# Shaping a minibinder against a flavodoxin-like protein

The starting design is a helical minibinder of 85 residues, set against helices and loops on the surface of a flavodoxin-like domain-containing protein. All structures and outcomes here are computed predictions, and experiments might show something different.

Target sequence: MAKKTLILYYSWSGNTKKIAEKIKYEIPDSDLQEVTVADGTFDSDQYKTNDIALDQIQGTKEFPEAQMPTIDFNDYDLVLVGSPVWSGYPATPIKSLLEKMKDYKGEVASFFTSAGTNHKAYISHFKEWAAGLNVIGVARDDSEVQTWIK

Starting design: QDAEDIEYALRIVKRAYNFDPEFRREAVEFLQGLFKEYLGIDFEFGEDEEDVEKLFSLAREVLEENPEARREFLSRFGIDDFYNQ

Folding the sequences together gives this model.
């Protein structure tokens, strides 16, 4: 039986959104949902945005709330979580998103957008934030999606 | 303008470096590779204050003189505004 799949993503400048839409074409019967943050949470400048995110991670600012509709996650067999890579972390709204999923019993995988090839830090940090969830994989772009949906 | 971008990027990386051991390990490995390629330096940096200061001082020199190394650095750590954002 095919896995009922939800694609959730946060995108700051559109790169992660582009990959999420590509994955939607690869899994046409999946649901696609963007996660957003309040206006003014981040900056239009990447360096200032990274500073804000590091402040949130270090605890000097609160993590932003993940703005999304109410979802019954247990309607899905697989949830894909998309994020840019920010200084070796997922974007900080992803932490808040994963907390909303705390009671989800199905599979989770993450896809990340990055120009680089070595992302051990992202993988480690995503798994830490997703503690208690059944993470089956973390990979760049859509490179492992066909494996995950089998 | 380039010098300001380099200083800002180095500050961002150094912040994560100082509180994240996994990020630190990855950053050291990557920078050592750049130093070998662009400066011919082939040794491993430790974590004491002297090594950290030397690490970032050498990184600045490489990034200031080598635009390709600069692009690789920004892209590797998720700071590149054209691909990762």
């Amino acid at each position: 039986m095919a896995k009922k799949t939800l694609i959730l993503y946060y995108s700051w400048s559109g790169n992660t959104k582009k990959i999420a839409e590509k994955i939607k074409y690869e899994i046409p019967d999946s649901d696609l949902q963007e996660v957003t943050v309040a206006d003014g949470t981040f900056d239009s400048d990447q360096y200032k945005t990274n500073d804000i995110a590091l402040d949130q991670i270090q605890g000097t600012k609160e993590f932003p709330e993940a703005q999304m509709p109410t979802i019954d996650f247990n309607d899905y067999d697989l949830v894909l979580v998309g994020s840019p890579v920010w200084s070796g972390y997922p974007a900080t709204p992803i932490k808040s998103l994963l907390e909303k999923m705390k009671d989800y019993k199905g599979e989770v995988a993450s896809f990340f957008t990055s120009a680089g090839t070595n992302h051990k830090a992202y993988i480690s940090h995503f798994k830490e934030w997703a503690a208690g969830l059944n993470v089956i994989g973390v990979a760049r772009d859509d490179s492992e999606v066909q494996t995950w949906i089998k | 303008q380039d010098a300001e971008d380099i200083e800002y990027a180095l500050r961002i990386v150094k912040r994560a470096y100082n509180f994240d051991p996994e990020f630190r390990r990855e950053a050291v490995e990557f920078l050592q590779g750049l130093f070998k390629e662009y400066l011919g330096i082939d040794f491993e940096f430790g974590e004491d204050e002297e090594d950290v200061e030397k690490l970032f001082s050498l990184a600045r020199e490489v990034l200031e003189e080598n635009p390709e190394a600069r692009r690789e650095f920004l892209s590797r750590f998720g700071i590149d505004d054209f691909y990762n954002q």

Binder helix 1 follows the target helix that runs from Q46 to Q58. Along it, binder Y8 lies on target Y47, binder R11 and R15 meet an acidic patch formed by target D51 and D55, and binder F19 covers target L54, I57, Q58 and Y89. Helix 2 reaches the target's S87, K120 and A121, while helix 4 and the tail lie mostly against nearby loops.

Each candidate is made from the working design, the highest-ranked sequence so far, and is compared with it.

## Helix 1 and the surrounding contacts

What happens with R15M+F23L, in helices 1 and 2?

The candidate ranks lower. Binder R15 forms salt bridges with target D51 and D55, leans on L54 and hydrogen-bonds to Q58, while binder F23 rests on target S87. Methionine offers a long chain without the charge, and leucine removes a ring. Either loss could matter, but the candidate cannot be placed reliably on the target.

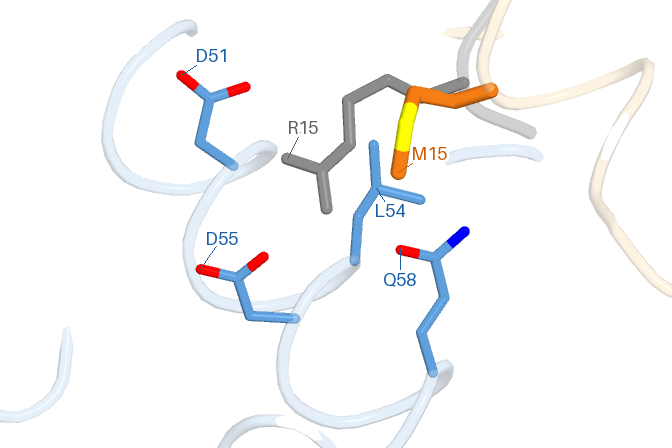
Binder R15M, with the old side chain gray, the new one orange, and target D51, L54, D55 and Q58 blue. In every panel, a dashed line is a polar contact in that particular model; the text counts only contacts that most of the models share.

How does R15I+G78R fare?

It ranks far lower, with no dependable binding geometry. Isoleucine cannot pair with the target's aspartates. Binder G78, in the tail, only grazes target N50, V85 and W86, and an arginine there may crowd them or restrict the backbone. The two effects cannot be separated.

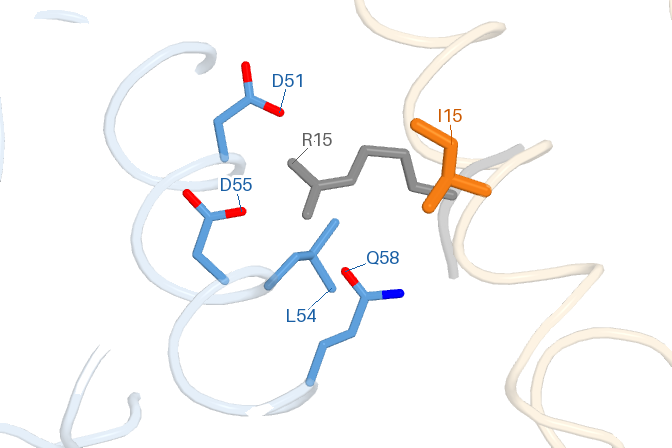
Binder R15I, laid onto the earlier design's pose, beside target D51, L54, D55 and Q58.

What comes of E22K+D80E, in helix 2 and the tail?

This pair ranks lower, and its position on the target is uncertain. In the working design, binder E22 touches target A121, and binder D80 has no consistent partner. Reversing a charge near target K120 could be unfavorable, though the contacts do not establish a cause.

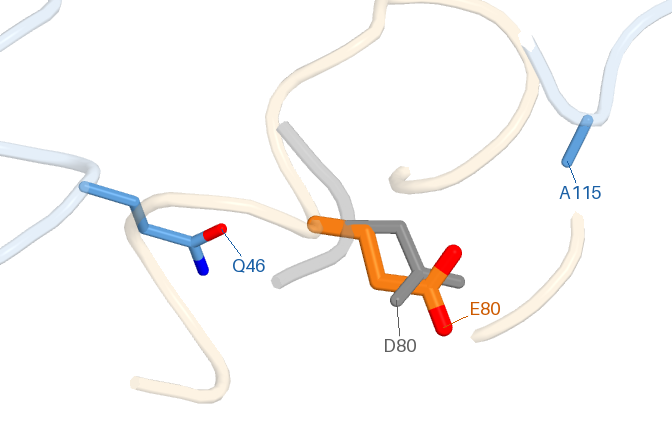
Binder D80E, superimposed on the earlier design's pose, with target Q46 and A115.

Where does R15Y+Q85M land?

It ranks below the working design. Tyrosine can hydrogen-bond, but it cannot replace the salt bridges from binder R15 to target D51 and D55. Binder Q85, at the chain's end, only brushes target S13 and N15, so the lost arginine is the likelier cause. The modelled complex is too uncertain to confirm this.

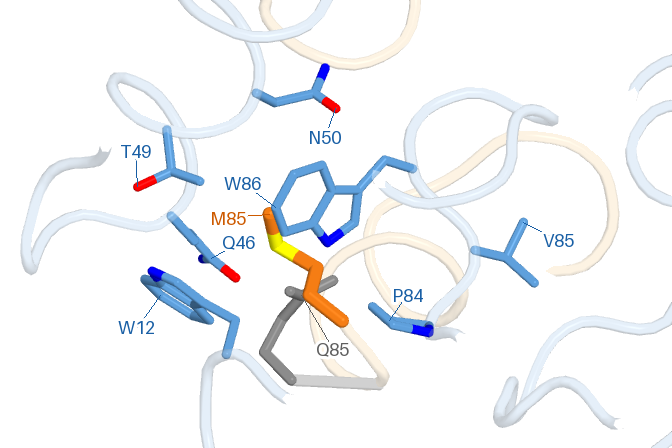
Binder Q85M with target W12, Q46, T49, N50, P84, V85 and W86.

And I12L+F19Q, both in helix 1?

The ranking is lower, and no clear docking arrangement emerges. Binder I12 sits against target N50 and D51, and binder F19 covers the largely nonpolar patch around target I57. Leucine reshapes the first contact and glutamine makes the second polar, so either may disturb the seating of the helix.

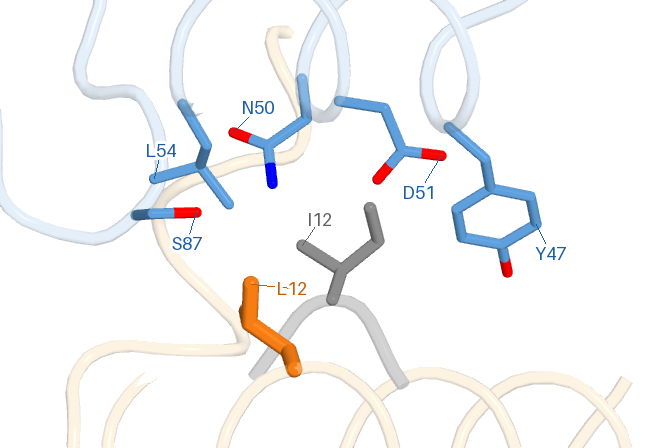
Binder I12L among target Y47, N50, D51, L54 and S87.

What does Y8K do on its own?

It ranks far higher and becomes the working design. Lysine still lies against target Y47, but gives up the tyrosine's hydrogen bonds to target D51 and the backbone of Y47 and K48. Elsewhere, binder R76 gains a hydrogen bond and packing with target H119, while binder I12 leaves target D51. A flexible, positive side chain may suit this acidic neighborhood, although the lysine shows no salt bridge.

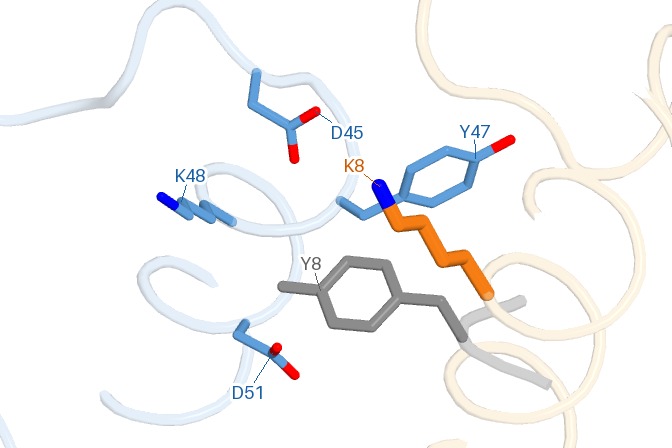
Binder Y8K beside target D45, Y47, K48 and D51.

## The target's H119 loop and acidic patch

How does the design respond to R76L+Y83L?

Its rank is about the same, so the working design stays. In helix 4, leucine loses binder R76's hydrogen bonds to target T117 and H119, while binder position 83 has no stable contact before or after. Binder E26 shifts toward the backbone of target H119, and binder S75 meets target A115, which may offset the loss.

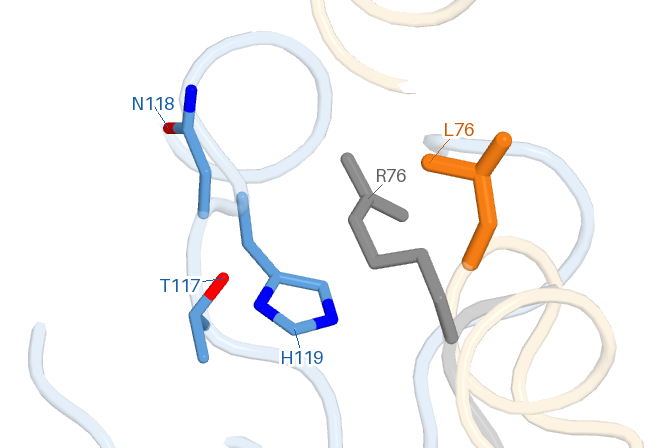
Binder R76L next to target T117, N118 and H119.

What is the effect of R15F+E22Q?

The candidate ranks far lower and has no trustworthy placement. Phenylalanine can supply neither binder R15's salt bridges to target D51 and D55 nor its hydrogen bond to Q58. Binder E22, against target A121 and S124, changes charge but hardly changes shape, which suggests that position 15 matters more.

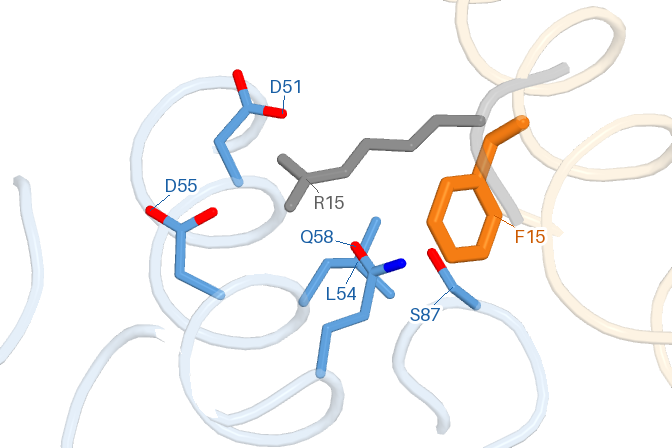
Binder R15F, overlaid on the earlier design's pose, with target D51, L54, D55, Q58 and S87.

What about E26D+R76Q, in helices 2 and 4?

It ranks roughly level and is not kept. The shorter binder D26 still hydrogen-bonds to the backbone of target K120 and A121, at the start of a helix, where a carboxylate is generally well suited. Binder Q76 exchanges target H119 for G116 and the backbone of T117. A new salt bridge from binder E29 to target K120 may help balance binder I79's lost contacts with target Q46, N50 and W86.

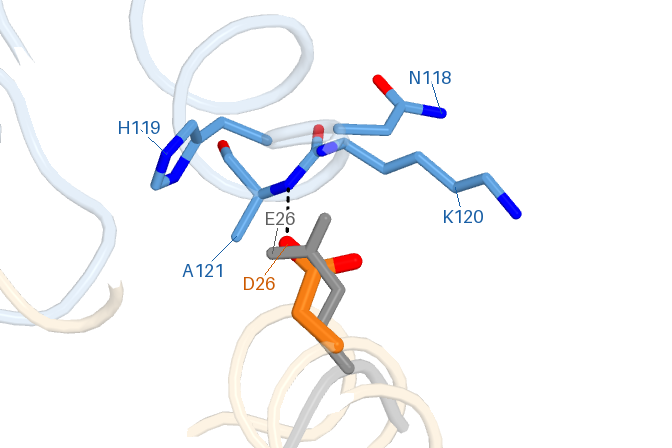
Binder E26D with target N118, H119, K120 and A121.

What if the pairing is D20F+R76Q?

This version ranks far lower. Binder D20, in the loop after helix 1, hydrogen-bonds to target H125. The phenylalanine instead settles on target L54, I57 and Y89, and binder F19 loses its hold on L54 and I57. Binder Q76 sits much as it does in the previous candidate, so the likelier trouble is the lost hydrogen bond or competition between neighboring rings for one patch.

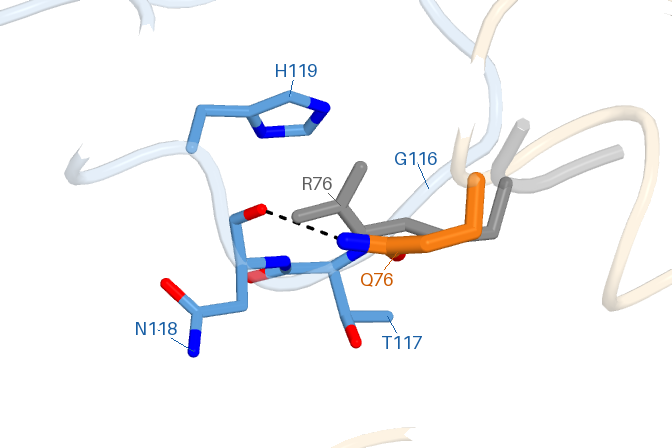
Binder R76Q alongside target G116, T117, N118 and H119.

How does R11H+R15I, a turn apart in helix 1, compare?

It ranks far below the working design, and the prediction finds no convincing fit. Both binder arginines form salt bridges with target D51, and R15 also reaches target D55. Histidine is shorter and mostly neutral, and isoleucine is nonpolar, so the acidic patch probably loses its charged partners.

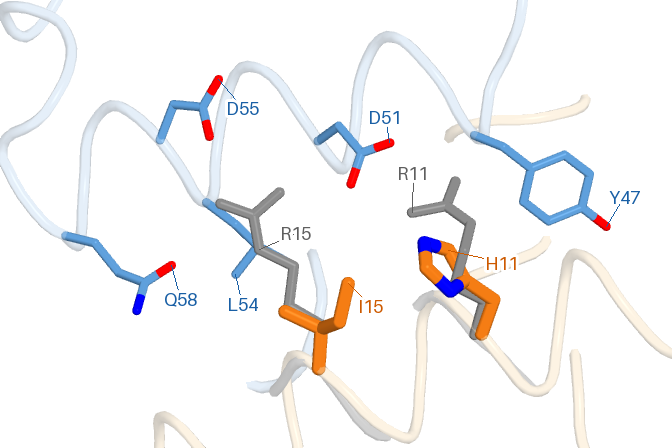
Binder R11H+R15I, laid onto the earlier design's pose, facing target Y47, D51, L54, D55 and Q58.

## The surfaces around target S87, I57 and Y47

What follows from F23Y+S75R, in helices 2 and 4?

The pair ranks higher, and both mutations join Y8K in the working design. Binder Y23 keeps the ring against target S87 and extends to G88. Binder R75 rests on target A115, which the serine only skims, although binder R76 loses a hydrogen bond to target H119. Fuller coverage of these loops may explain the gain, but neither mutation can be credited alone.

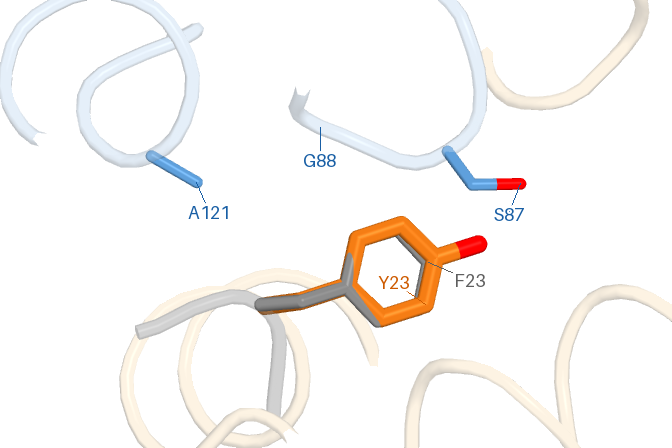
Binder F23Y near target S87, G88 and A121.

Where does F19N+N84H stand?

It ranks far lower. Binder F19 lies across target L54, I57, Q58 and Y89, whereas the small, polar asparagine scarcely reaches even Q58. In the tail, binder position 84 gives up only a glancing contact with target N15. Uncovering the nonpolar patch is therefore the more plausible cause.

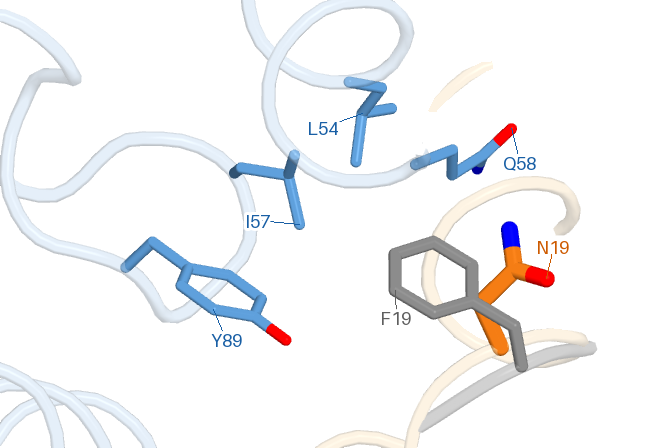
Binder F19N with target L54, I57, Q58 and Y89.

What happens when A9L+L74F enlarges side chains in helices 1 and 4?

The candidate ranks higher, and both mutations are carried forward. Binder position 9 touches target Y47 before and after, and binder position 74 stays at the fringe of that ring. The backbone of binder D80 switches its hydrogen bond from target N15 to Q46, and binder F19 leaves target L54. The larger side chains may fill space near target Y47 or brace the binder's helices, but the contacts give no clear explanation.

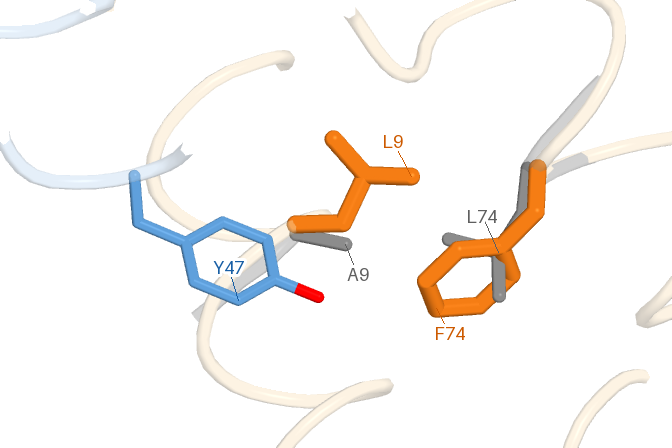
Binder A9L+L74F around target Y47.

How does A16S+R76E turn out?

The rank is essentially unchanged, and the pair is set aside. In helix 1, binder S16 turns a faint contact with target S87 into a hydrogen bond. Binder E76 leaves target H119 to lie on G116 and hydrogen-bond to T117. These gains may be cancelled by losses, as binder F19 parts from target Y89 and binder Y23 from target G88.

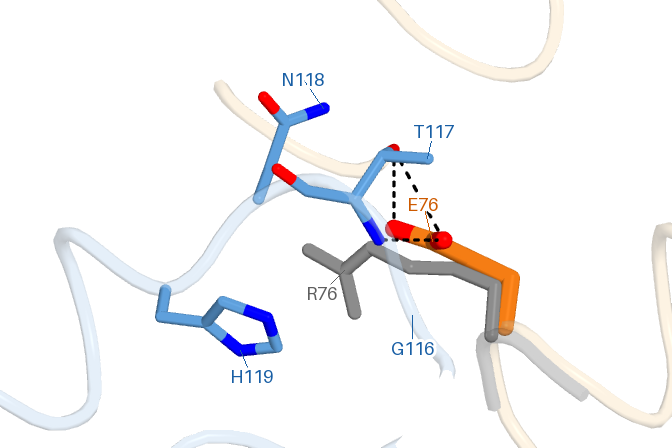
Binder R76E beside target G116, T117, N118 and H119.

And the combination F19L+R76E?

It ranks about even with the working design, which stays in place. Binder E76 again trades target H119 for G116 and T117. Binder L19 keeps contact with target Q58 but loses I57 and Y89. An aromatic ring at position 19 thus appears dispensable here, perhaps because leucine retains enough bulk.

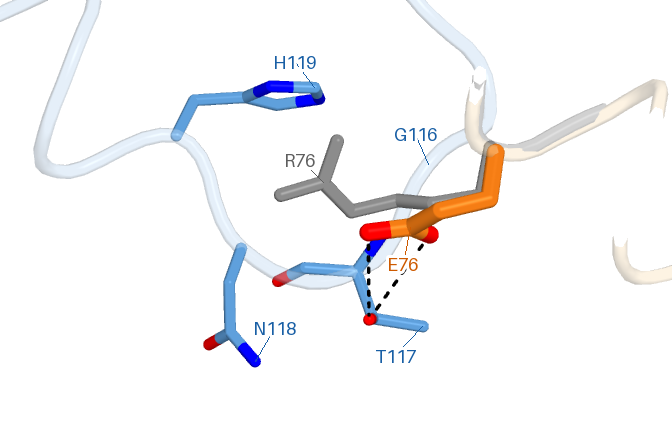
Target G116, T117, N118 and H119 around the binder mutation R76E.

## Helix 2 and the binder's loops

What do the methionines of L9M+E22M bring?

They leave the rank about where it is and are not adopted. Binder M9 lies on target Y47 as leucine does. Binder M22 loses the glutamate's hydrogen bond to target S124 but stretches along K120, A121 and S124, and binder D80 loses its backbone bond to target Q46. Position 22 seems not to require a negative charge.

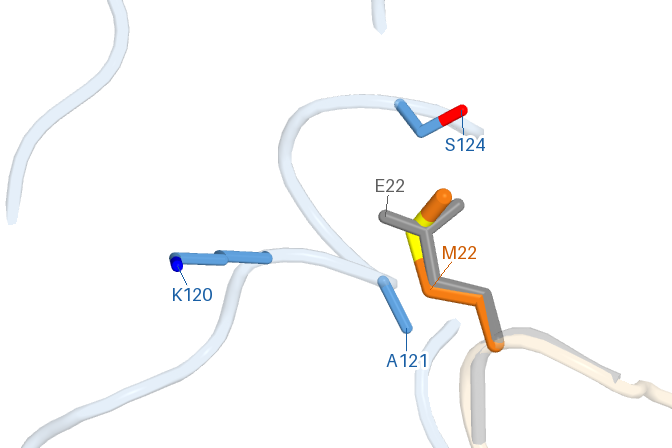
Binder E22M with target K120, A121 and S124.

How do the asparagines of D20N+Y23N fare?

Together they rank far lower. Binder N20 keeps the hydrogen bond to target H125 and adds one to Y89. Binder N23 bonds to the backbone of target S87 but loses the ring's packing against S87 and G88. Nearby, binder F19 shifts from target Y89 to L54, and binder E22 loses its bond to target S124. The new hydrogen bonds apparently cannot make up for the missing ring, the missing charge, or both.

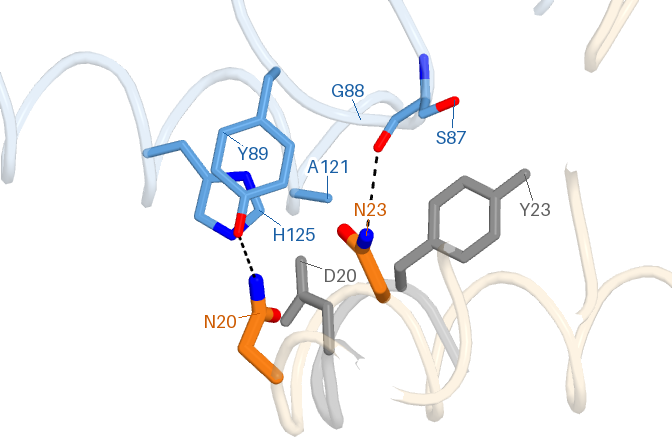
Binder D20N+Y23N among target S87, G88, Y89, A121 and H125.

What results from F19H+D80Y, in helix 1 and the tail?

The candidate ranks on a par with the working design and does not replace it. Binder H19 loses target I57 and Y89 but stays against Q58 and hydrogen-bonds to it. Binder Y80 keeps its contacts with target Q46 and adds packing on W12. Both mutations may be neutral, or one may offset the other.

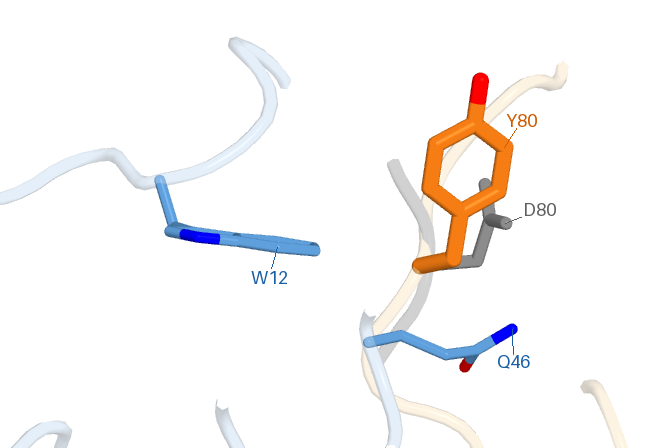
Binder D80Y next to target W12 and Q46.

## The whole interface

The best design overall carries Y8K+A9L+F23Y+L74F+S75R. It ranks far higher than the start, and its interface is predicted with confidence.

Final design: QDAEDIEKLLRIVKRAYNFDPEYRREAVEFLQGLFKEYLGIDFEFGEDEEDVEKLFSLAREVLEENPEARREFFRRFGIDDFYNQ

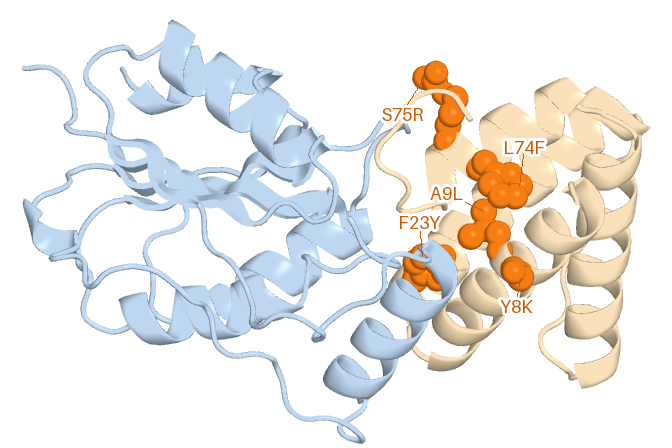
The final complex, with the target pale blue, the binder pale orange and the side chains that differ from the start as orange spheres.

The predictions favor positive charge along binder helix 1, with R11 and R15 facing the target's D51 and D55 patch. Every candidate that replaces R15 ranks lower or far lower, though each carries a second mutation. Lysine at binder position 8, against target Y47, is the only gain traced to a single mutation.

They also favor bulky side chains beside these charges. Binder Y23 and R75 help as a pair, covering target S87, G88 and A115, and binder L9 and F74 help as a pair near target Y47. Binder position 19 accepts phenylalanine, leucine or histidine against target Q58. Among the polar contacts, the preferred design keeps binder D20 at target H125 and an acidic residue at binder position 26 against the backbone of target K120 and A121. Its tail rests I79 among the target's W12, Q46 and W86 and bonds D81 to target S13, though neither position is varied.

Binder position 76 is permissive, with leucine, glutamine and glutamate all appearing in candidates of unchanged rank. Judging from paired mutations, the predictions argue against uncharged residues at binder position 15, amides at 19, phenylalanine at 20, and asparagines at 20 and 23 together.